The target is a DUF2442 domain-containing protein from Eubacteriales.

Target sequence: MKIRMVGTHWEGDDLSGIFLDITFSNEQTVLLPLTEKAHDLAFTELLEDDRICRPKTDGDRVYWVGGPSLSCAEILQMVRGNSG

Starting nanobody binder, numbered sequentially along the chain: QVQLVESGGGLAKPGGSLRLSCVATGTDLSRTIAGWYRQAPGKDRELVAEIDTGGTKLYADSVKGRFTISRDDAKNAVYLQMSDLKSEDTAVYYCNIDDFLRTPGYRRYYDYWGQGTRVTVSS

This is the structural model for those sequences.
Amino acid sequence: MKIRMVGTHWEGDDLSGIFLDITFSNEQTVLLPLTEKAHDLAFTELLEDDRICRPKTDGDRVYWVGGPSLSCAEILQMVRGNSG
Amino acid sequence: QVQLVESGGGLAKPGGSLRLSCVATGTDLSRTIAGWYRQAPGKDRELVAEIDTGGTKLYADSVKGRFTISRDDAKNAVYLQMSDLKSEDTAVYYCNIDDFLRTPGYRRYYDYWGQGTRVTVSS
Repeated sequence: MKIRMVGTHWEGDDLSGIFLDITFSNEQTVLLPLTEKAHDLAFTELLEDDRICRPKTDGDRVYWVGGPSLSCAEILQMVRGNSG
Repeated sequence: QVQLVESGGGLAKPGGSLRLSCVATGTDLSRTIAGWYRQAPGKDRELVAEIDTGGTKLYADSVKGRFTISRDDAKNAVYLQMSDLKSEDTAVYYCNIDDFLRTPGYRRYYDYWGQGTRVTVSS
């Protein structure tokens, strides 16, 4: 399963208001909150400019240029960890 | 709904030139951050050049002085002029945009890619 598209939605000024909007190759979508990354310096540093709003995908991961990345496996794990 | 269509790739000799074009539908490129990335076999996709809404250009060190990005708002297109081509420029080149919306208290961004156009530089 590949990532086809990624976007962000951001309400407020911190990571608790940020969701990744991820569309997979089978057209299923996931809204992934970044709240569990609030203590990860690589992600909190992205708040200092527009970088958190510019995730990209190569099909196998979501990444920020010159910054962190999230693999498909990590994304799916985060989704399972955030839902019951 | 947003579609990006690249063209202009092909074969070139070292020292040659190619011009890549990316035409967008479903969005207005003048309000996006538009750019070109490339991916060689076995390597990660890397930024080549980017142009923001204000016209500020950014280039990878490996292409500075040889490549020029530009945008034509009337044609809703972004271009990459590649000159003095080298074998290490061989890759699939992808058009990329960040389409964004800002309103008070809310920001939204979407990242879109073209299908890619192959550039091969060989003697």

Every structure and binding effect here is a computed prediction, not a measurement.

## Tyr109→Ala

In the binder's CDR3 loop, Tyr109 pairs backbone to backbone with target Thr8 and rests against Cys53. With alanine, predicted binding improves relative to the starting design, and this mutant becomes the running best.

Both contacts survive, while binder Phe100 now reaches target Arg54 and binder Arg107 gains a salt bridge to target Asp50. Removing the ring probably lets the loop settle better.

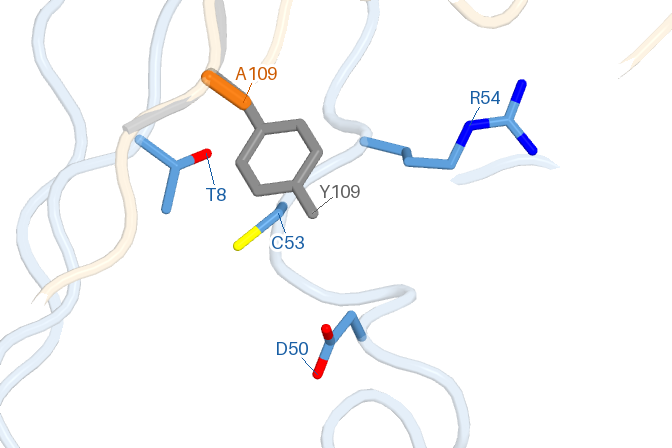
Tyr109→Ala, with the old side chain gray, the new one orange, and target Thr8, Asp50, Cys53 and Arg54 blue. Dashes in these pictures mark polar contacts in a single prediction; the text follows the consensus of the predictions, so the two can differ.

## Arg108→Lys

Binder Arg108 lies against target His9. The lysine variant loses predicted affinity and is set aside. Lysine keeps the charge but only grazes target Thr8 and His9, and binder Tyr106 loses its hydrogen bond to that histidine. Packing seems to matter more here than charge.

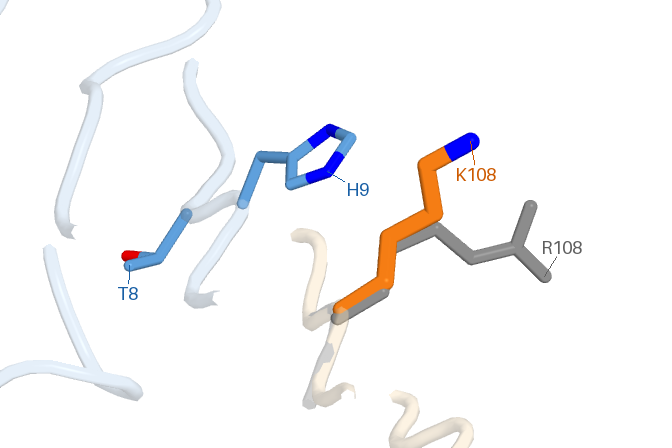
Arg108→Lys beside target Thr8 and His9.

## Asp111→Gln

Binder Asp111 forms a salt bridge with target Lys56 and pairs with the backbone of Val6. Against the running best, the glutamine mutant is predicted to be weaker. The backbone pairing remains, but a neutral hydrogen bond replaces the salt bridge, and extra packing on target Val6 and Pro55 apparently cannot compensate. Aspartate stays.

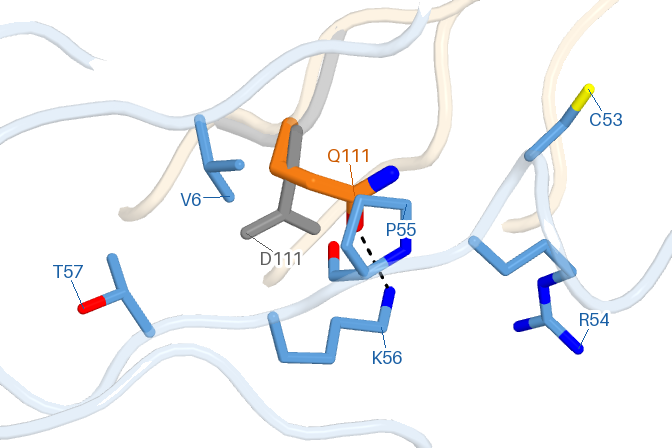
Asp111→Gln near target Val6, Pro55 and Lys56.

## Arg108→Thr

This swap puts a short, neutral side chain where the binder's arginine meets target His9. Computed binding is essentially unchanged relative to the running best, which keeps arginine. Threonine still leans on the histidine, suggesting that this position can do without a positive charge.

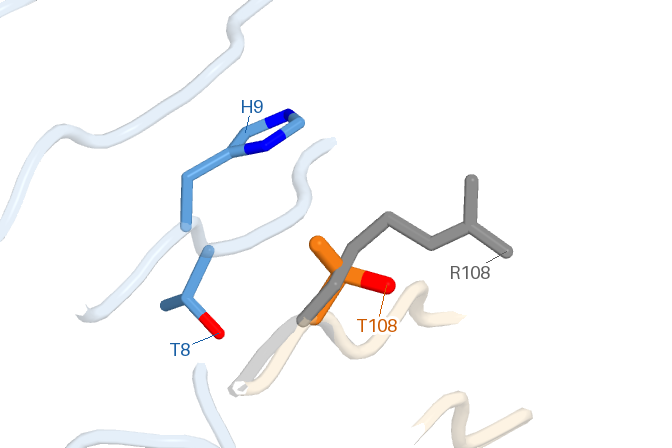
Arg108→Thr beside target Thr8 and His9.

## Arg107→Leu/Ala109→Ser

Binder Arg107 packs and pairs backbones with target Trp10, hydrogen-bonds to Gly12, and forms salt bridges with Asp13 and Asp50. Binder Ala109 meets target Thr8 and Cys53. The double mutant gains predicted affinity and becomes the running best.

Leucine keeps the Trp10 contacts and trades arginine's others for packing on target Cys53. Serine adds hydrogen bonds to target Thr8 and the Cys53 backbone, as a small hydroxyl can in a tight space. Either swap could account for the gain.

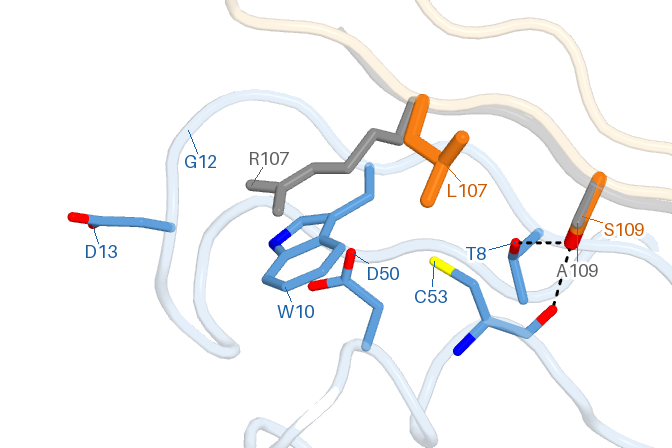
Arg107→Leu/Ala109→Ser among target Thr8, Trp10, Asp13, Asp50 and Cys53.

## Ser109→Gln

The hydroxyl of binder Ser109 links target Thr8 and Cys53. Glutamine is modelled as roughly equivalent to the running best, so serine stays. It drops the hydrogen bond to the Cys53 backbone and makes one to the Thr8 backbone. A longer side chain seems acceptable if it is flexible and polar.

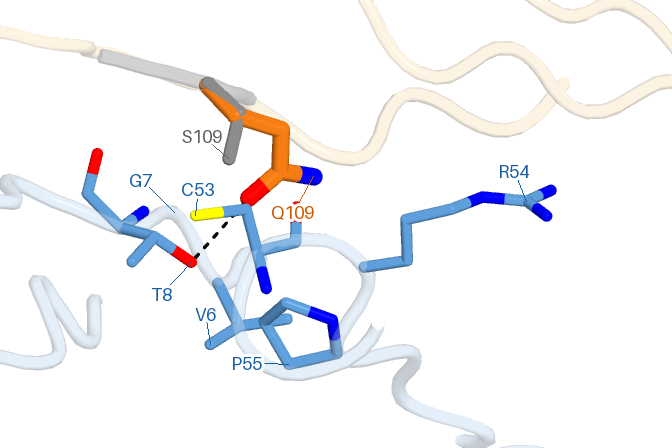
Ser109→Gln near target Thr8 and Cys53.

## Leu107→Tyr/Tyr112→Val

Binder Leu107 touches target Trp10 and Cys53, while binder Tyr112 covers target Met5. Predicted binding is greatly weakened relative to the running best, and neither swap is kept.

Tyr107 preserves leucine's contacts, but Val112 finds no lasting partner, and binder Gly105 loses a backbone hydrogen bond to target Gly12. Valine may be too short to reach the methionine, or the new ring at 107 may displace the loop.

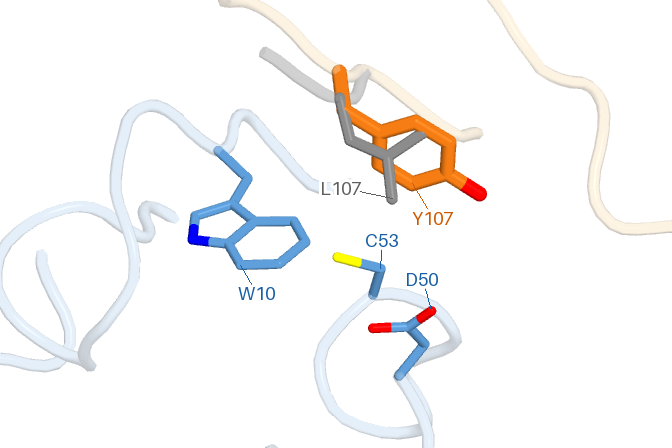
Leu107→Tyr beside target Trp10, Asp50 and Cys53.

## Asp98→Glu/Arg102→Tyr/Tyr110→Ser

Salt bridges join binder Asp98 to target Arg54 and Lys56, and binder Arg102 to target Asp50. Binder Tyr110 lies over target Gly7 and hydrogen-bonds to Asp21. This mutant loses much of its predicted affinity and is discarded.

Glu98 retains both salt bridges, but Tyr102 makes no stable contact and Ser110 only skims target Val6 and Gly7. Those losses are plausible causes, though their effects cannot be separated.

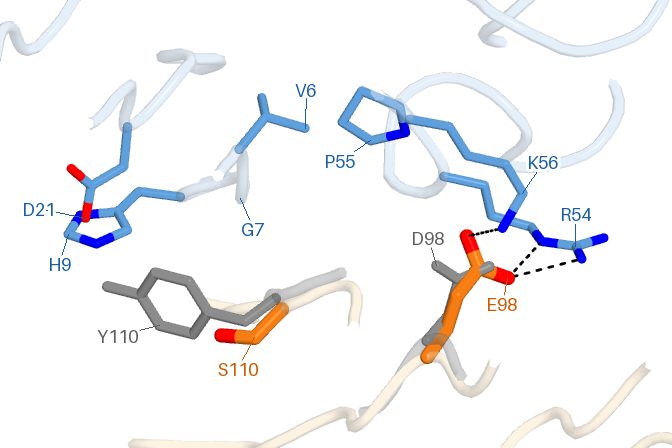
Asp98→Glu/Tyr110→Ser with target Gly7, Asp21, Arg54 and Lys56.

## Tyr106→His/Leu107→Arg/Tyr110→Lys

Binder Tyr106 hydrogen-bonds to target His9 and touches Trp10 and Glu11. Binder Leu107 meets target Trp10 and Cys53, and binder Tyr110 meets target Gly7 and Asp21. Against the running best, the mutant is predicted to be stronger, and all three swaps carry forward.

His106 hydrogen-bonds to target Glu11, and Arg107 recovers its links to target Gly12 and Asp50. Lys110 makes only glancing contact, near target Asp21. Added positive charge may suit these acidic surroundings, but no single swap can take the credit.

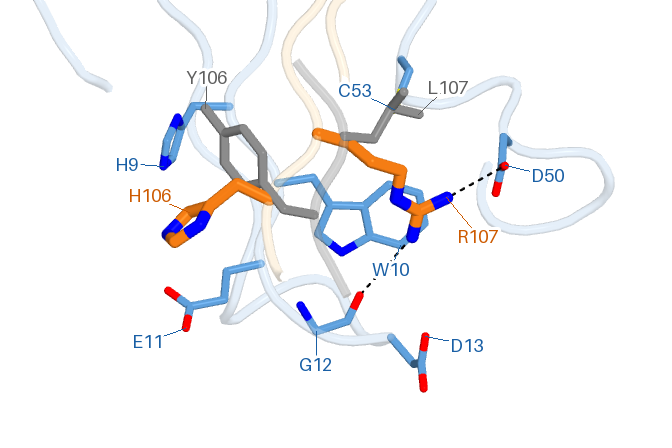
Tyr106→His/Leu107→Arg with target His9, Trp10, Glu11, Gly12 and Asp50.

## Ser109→Phe

Binder Ser109 hydrogen-bonds through its side chain to target Thr8 and Cys53. With phenylalanine, computed binding is sharply weakened relative to the running best, so serine stays.

The ring touches target Trp10, Cys53 and Arg54, but the hydroxyl's bonds disappear. So do the contacts that binder Phe100 and Arg107 gained when Tyr109 was removed. An aromatic ring here probably crowds its neighbours away from the target.

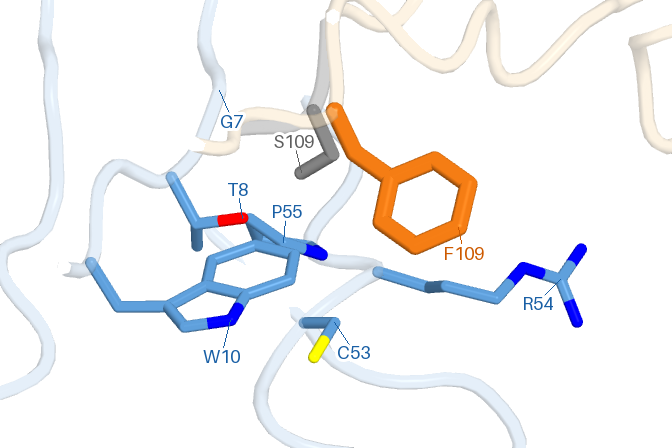
Ser109→Phe among target Thr8, Trp10, Cys53 and Arg54.

## Ile33→Val/Asp111→Gly/Tyr112→Ala

Binder Ile33, in CDR1, rests on target Arg54, while binder Asp111 and Tyr112 engage target Lys56, Val6 and Met5. The mutant suffers a large loss of predicted affinity and is dropped. No reliable bound arrangement emerges, so its contacts are unknown. Trimming three contacting side chains may remove too much support.

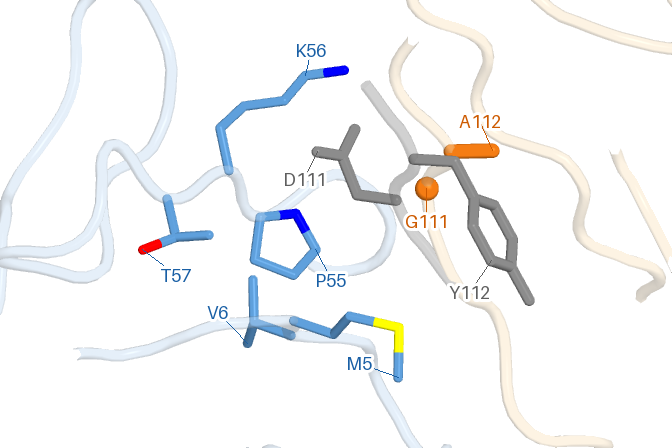
Asp111→Gly/Tyr112→Ala with target Met5, Val6 and Lys56.

## Gly105→Tyr

Binder Gly105 only brushes target Trp10 and Glu11. Against the running best, tyrosine is predicted to be far weaker, and glycine stays. The new residue hardly meets target Glu11 and Gly12, so contacts do not explain the drop. The loop may need a backbone shape that glycine adopts more easily.

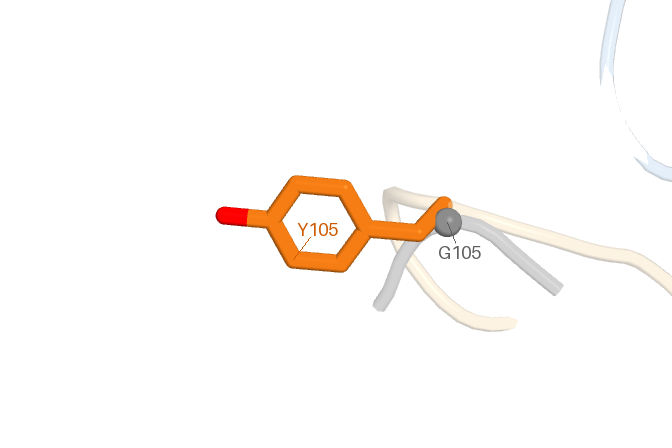
Gly105→Tyr, with no target residue near enough to draw.

## Asp111→Tyr

This swap puts a ring in place of the binder carboxylate that pairs with target Lys56. Modelled binding is greatly weakened relative to the running best, and the mutant cannot be placed on the target with confidence. Lost charge is a likely cause, as with glutamine, perhaps compounded by bulk. Aspartate is retained.

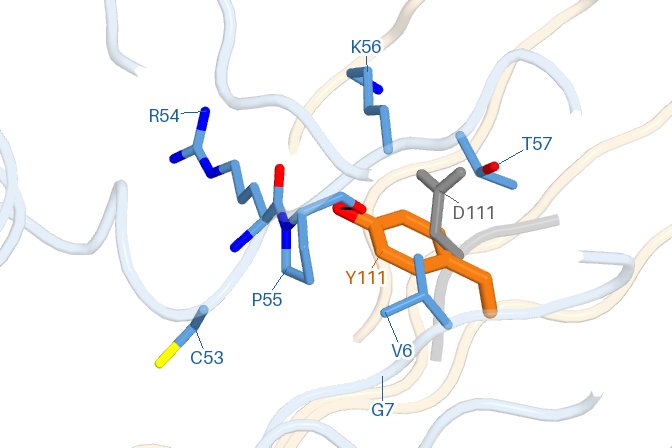
Asp111→Tyr with target Val6, Pro55 and Lys56.

## Arg108→Tyr

Binder Arg108 still sits against target His9. The tyrosine variant gains predicted affinity and becomes the running best. It touches the same histidine and adds no partners, so the contacts alone leave the gain unexplained. A flat aromatic ring may fit against histidine better than a flexible chain does.

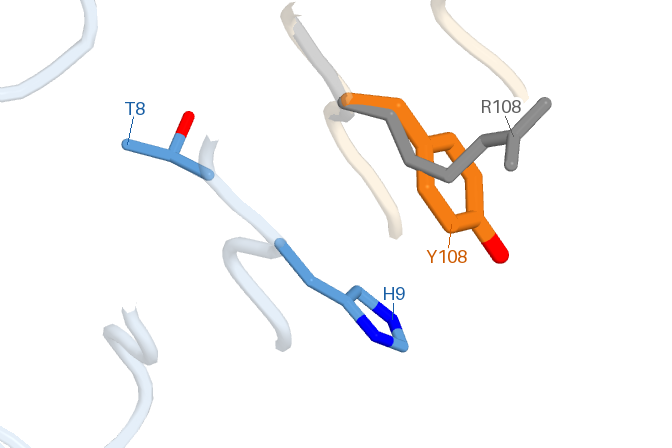
Arg108→Tyr beside target Thr8 and His9.

## Ile33→Arg/Phe100→Tyr/Gly105→Asp

Binder Ile33 and Phe100 both press on target Arg54, while binder Gly105 lightly touches target Trp10 through Gly12. Against the running best, the mutant is predicted to be far weaker and is not kept.

There is no trustworthy model of its interface. Arg33 could repel target Arg54, and losing glycine could strain the loop, but neither effect is isolated.

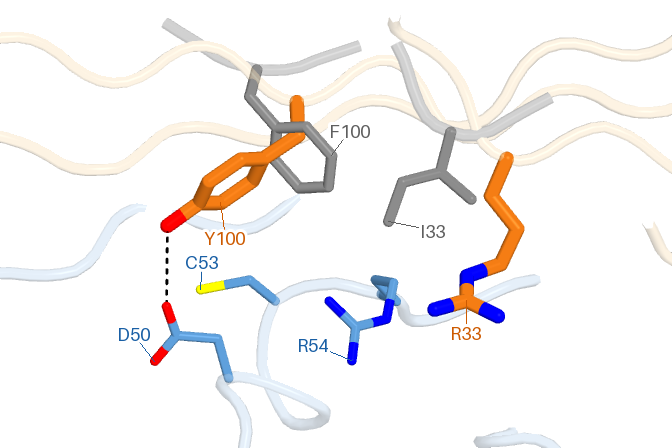
Ile33→Arg/Phe100→Tyr with target Asp50, Cys53 and Arg54.

## Gly105→Leu

Binder Gly105, at the fringe of target Trp10, Glu11 and Gly12, now becomes leucine. Predicted binding is weakened relative to the running best, so glycine remains. Leucine makes the same faint contacts, which again suggests a cost in loop shape.

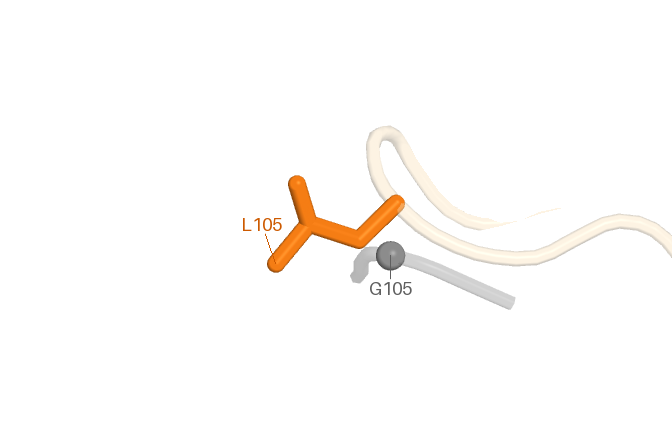
Gly105→Leu, with no target residue near enough to draw.

## The overall best and what the target favors

The best design carries Tyr106→His/Arg108→Tyr/Tyr109→Ser/Tyr110→Lys, with position 107 back at its original arginine. It is predicted to bind far better than the start, through a confidently modelled interface.

Final sequence: QVQLVESGGGLAKPGGSLRLSCVATGTDLSRTIAGWYRQAPGKDRELVAEIDTGGTKLYADSVKGRFTISRDDAKNAVYLQMSDLKSEDTAVYYCNIDDFLRTPGHRYSKDYWGQGTRVTVSS

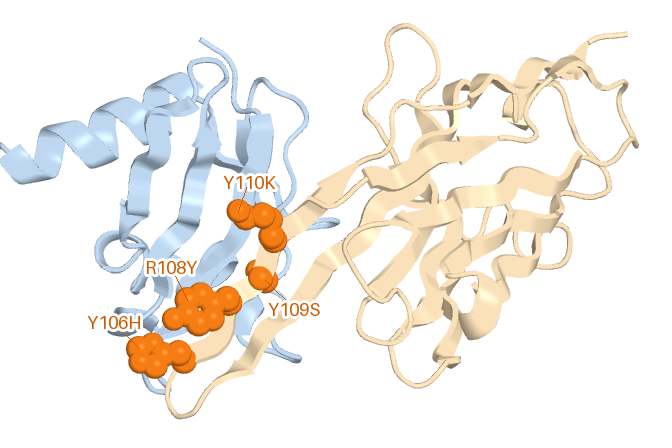
The final complex, with the target pale blue, the binder pale orange, and side chains that differ from the start as orange spheres.

The predictions favor a CDR3 that runs alongside a target strand, with binder positions 107, 109 and 111 pairing with the backbones of target Trp10, Thr8 and Val6. Along this stretch, they favor a small polar residue such as serine at 109, tyrosine at 108 against target His9, and aspartate at 111 against target Lys56. Arginine and leucine at 107 both appear in improved mutants, as do histidine at 106 and lysine at 110, but only alongside other swaps.

Around the strand, binder Glu50 and Asp98 supply negative charge to target Arg54, with Asp98 also reaching Lys56. Binder Ile33, Phe100, Tyr37 and Trp113 pack against these basic residues, and binder Tyr112 covers target Met5, though none of these positions is tested alone.

The predictions argue against an aromatic ring at 109, lysine at 108, losing the charge at 111, and replacing Gly105, however little it touches the target.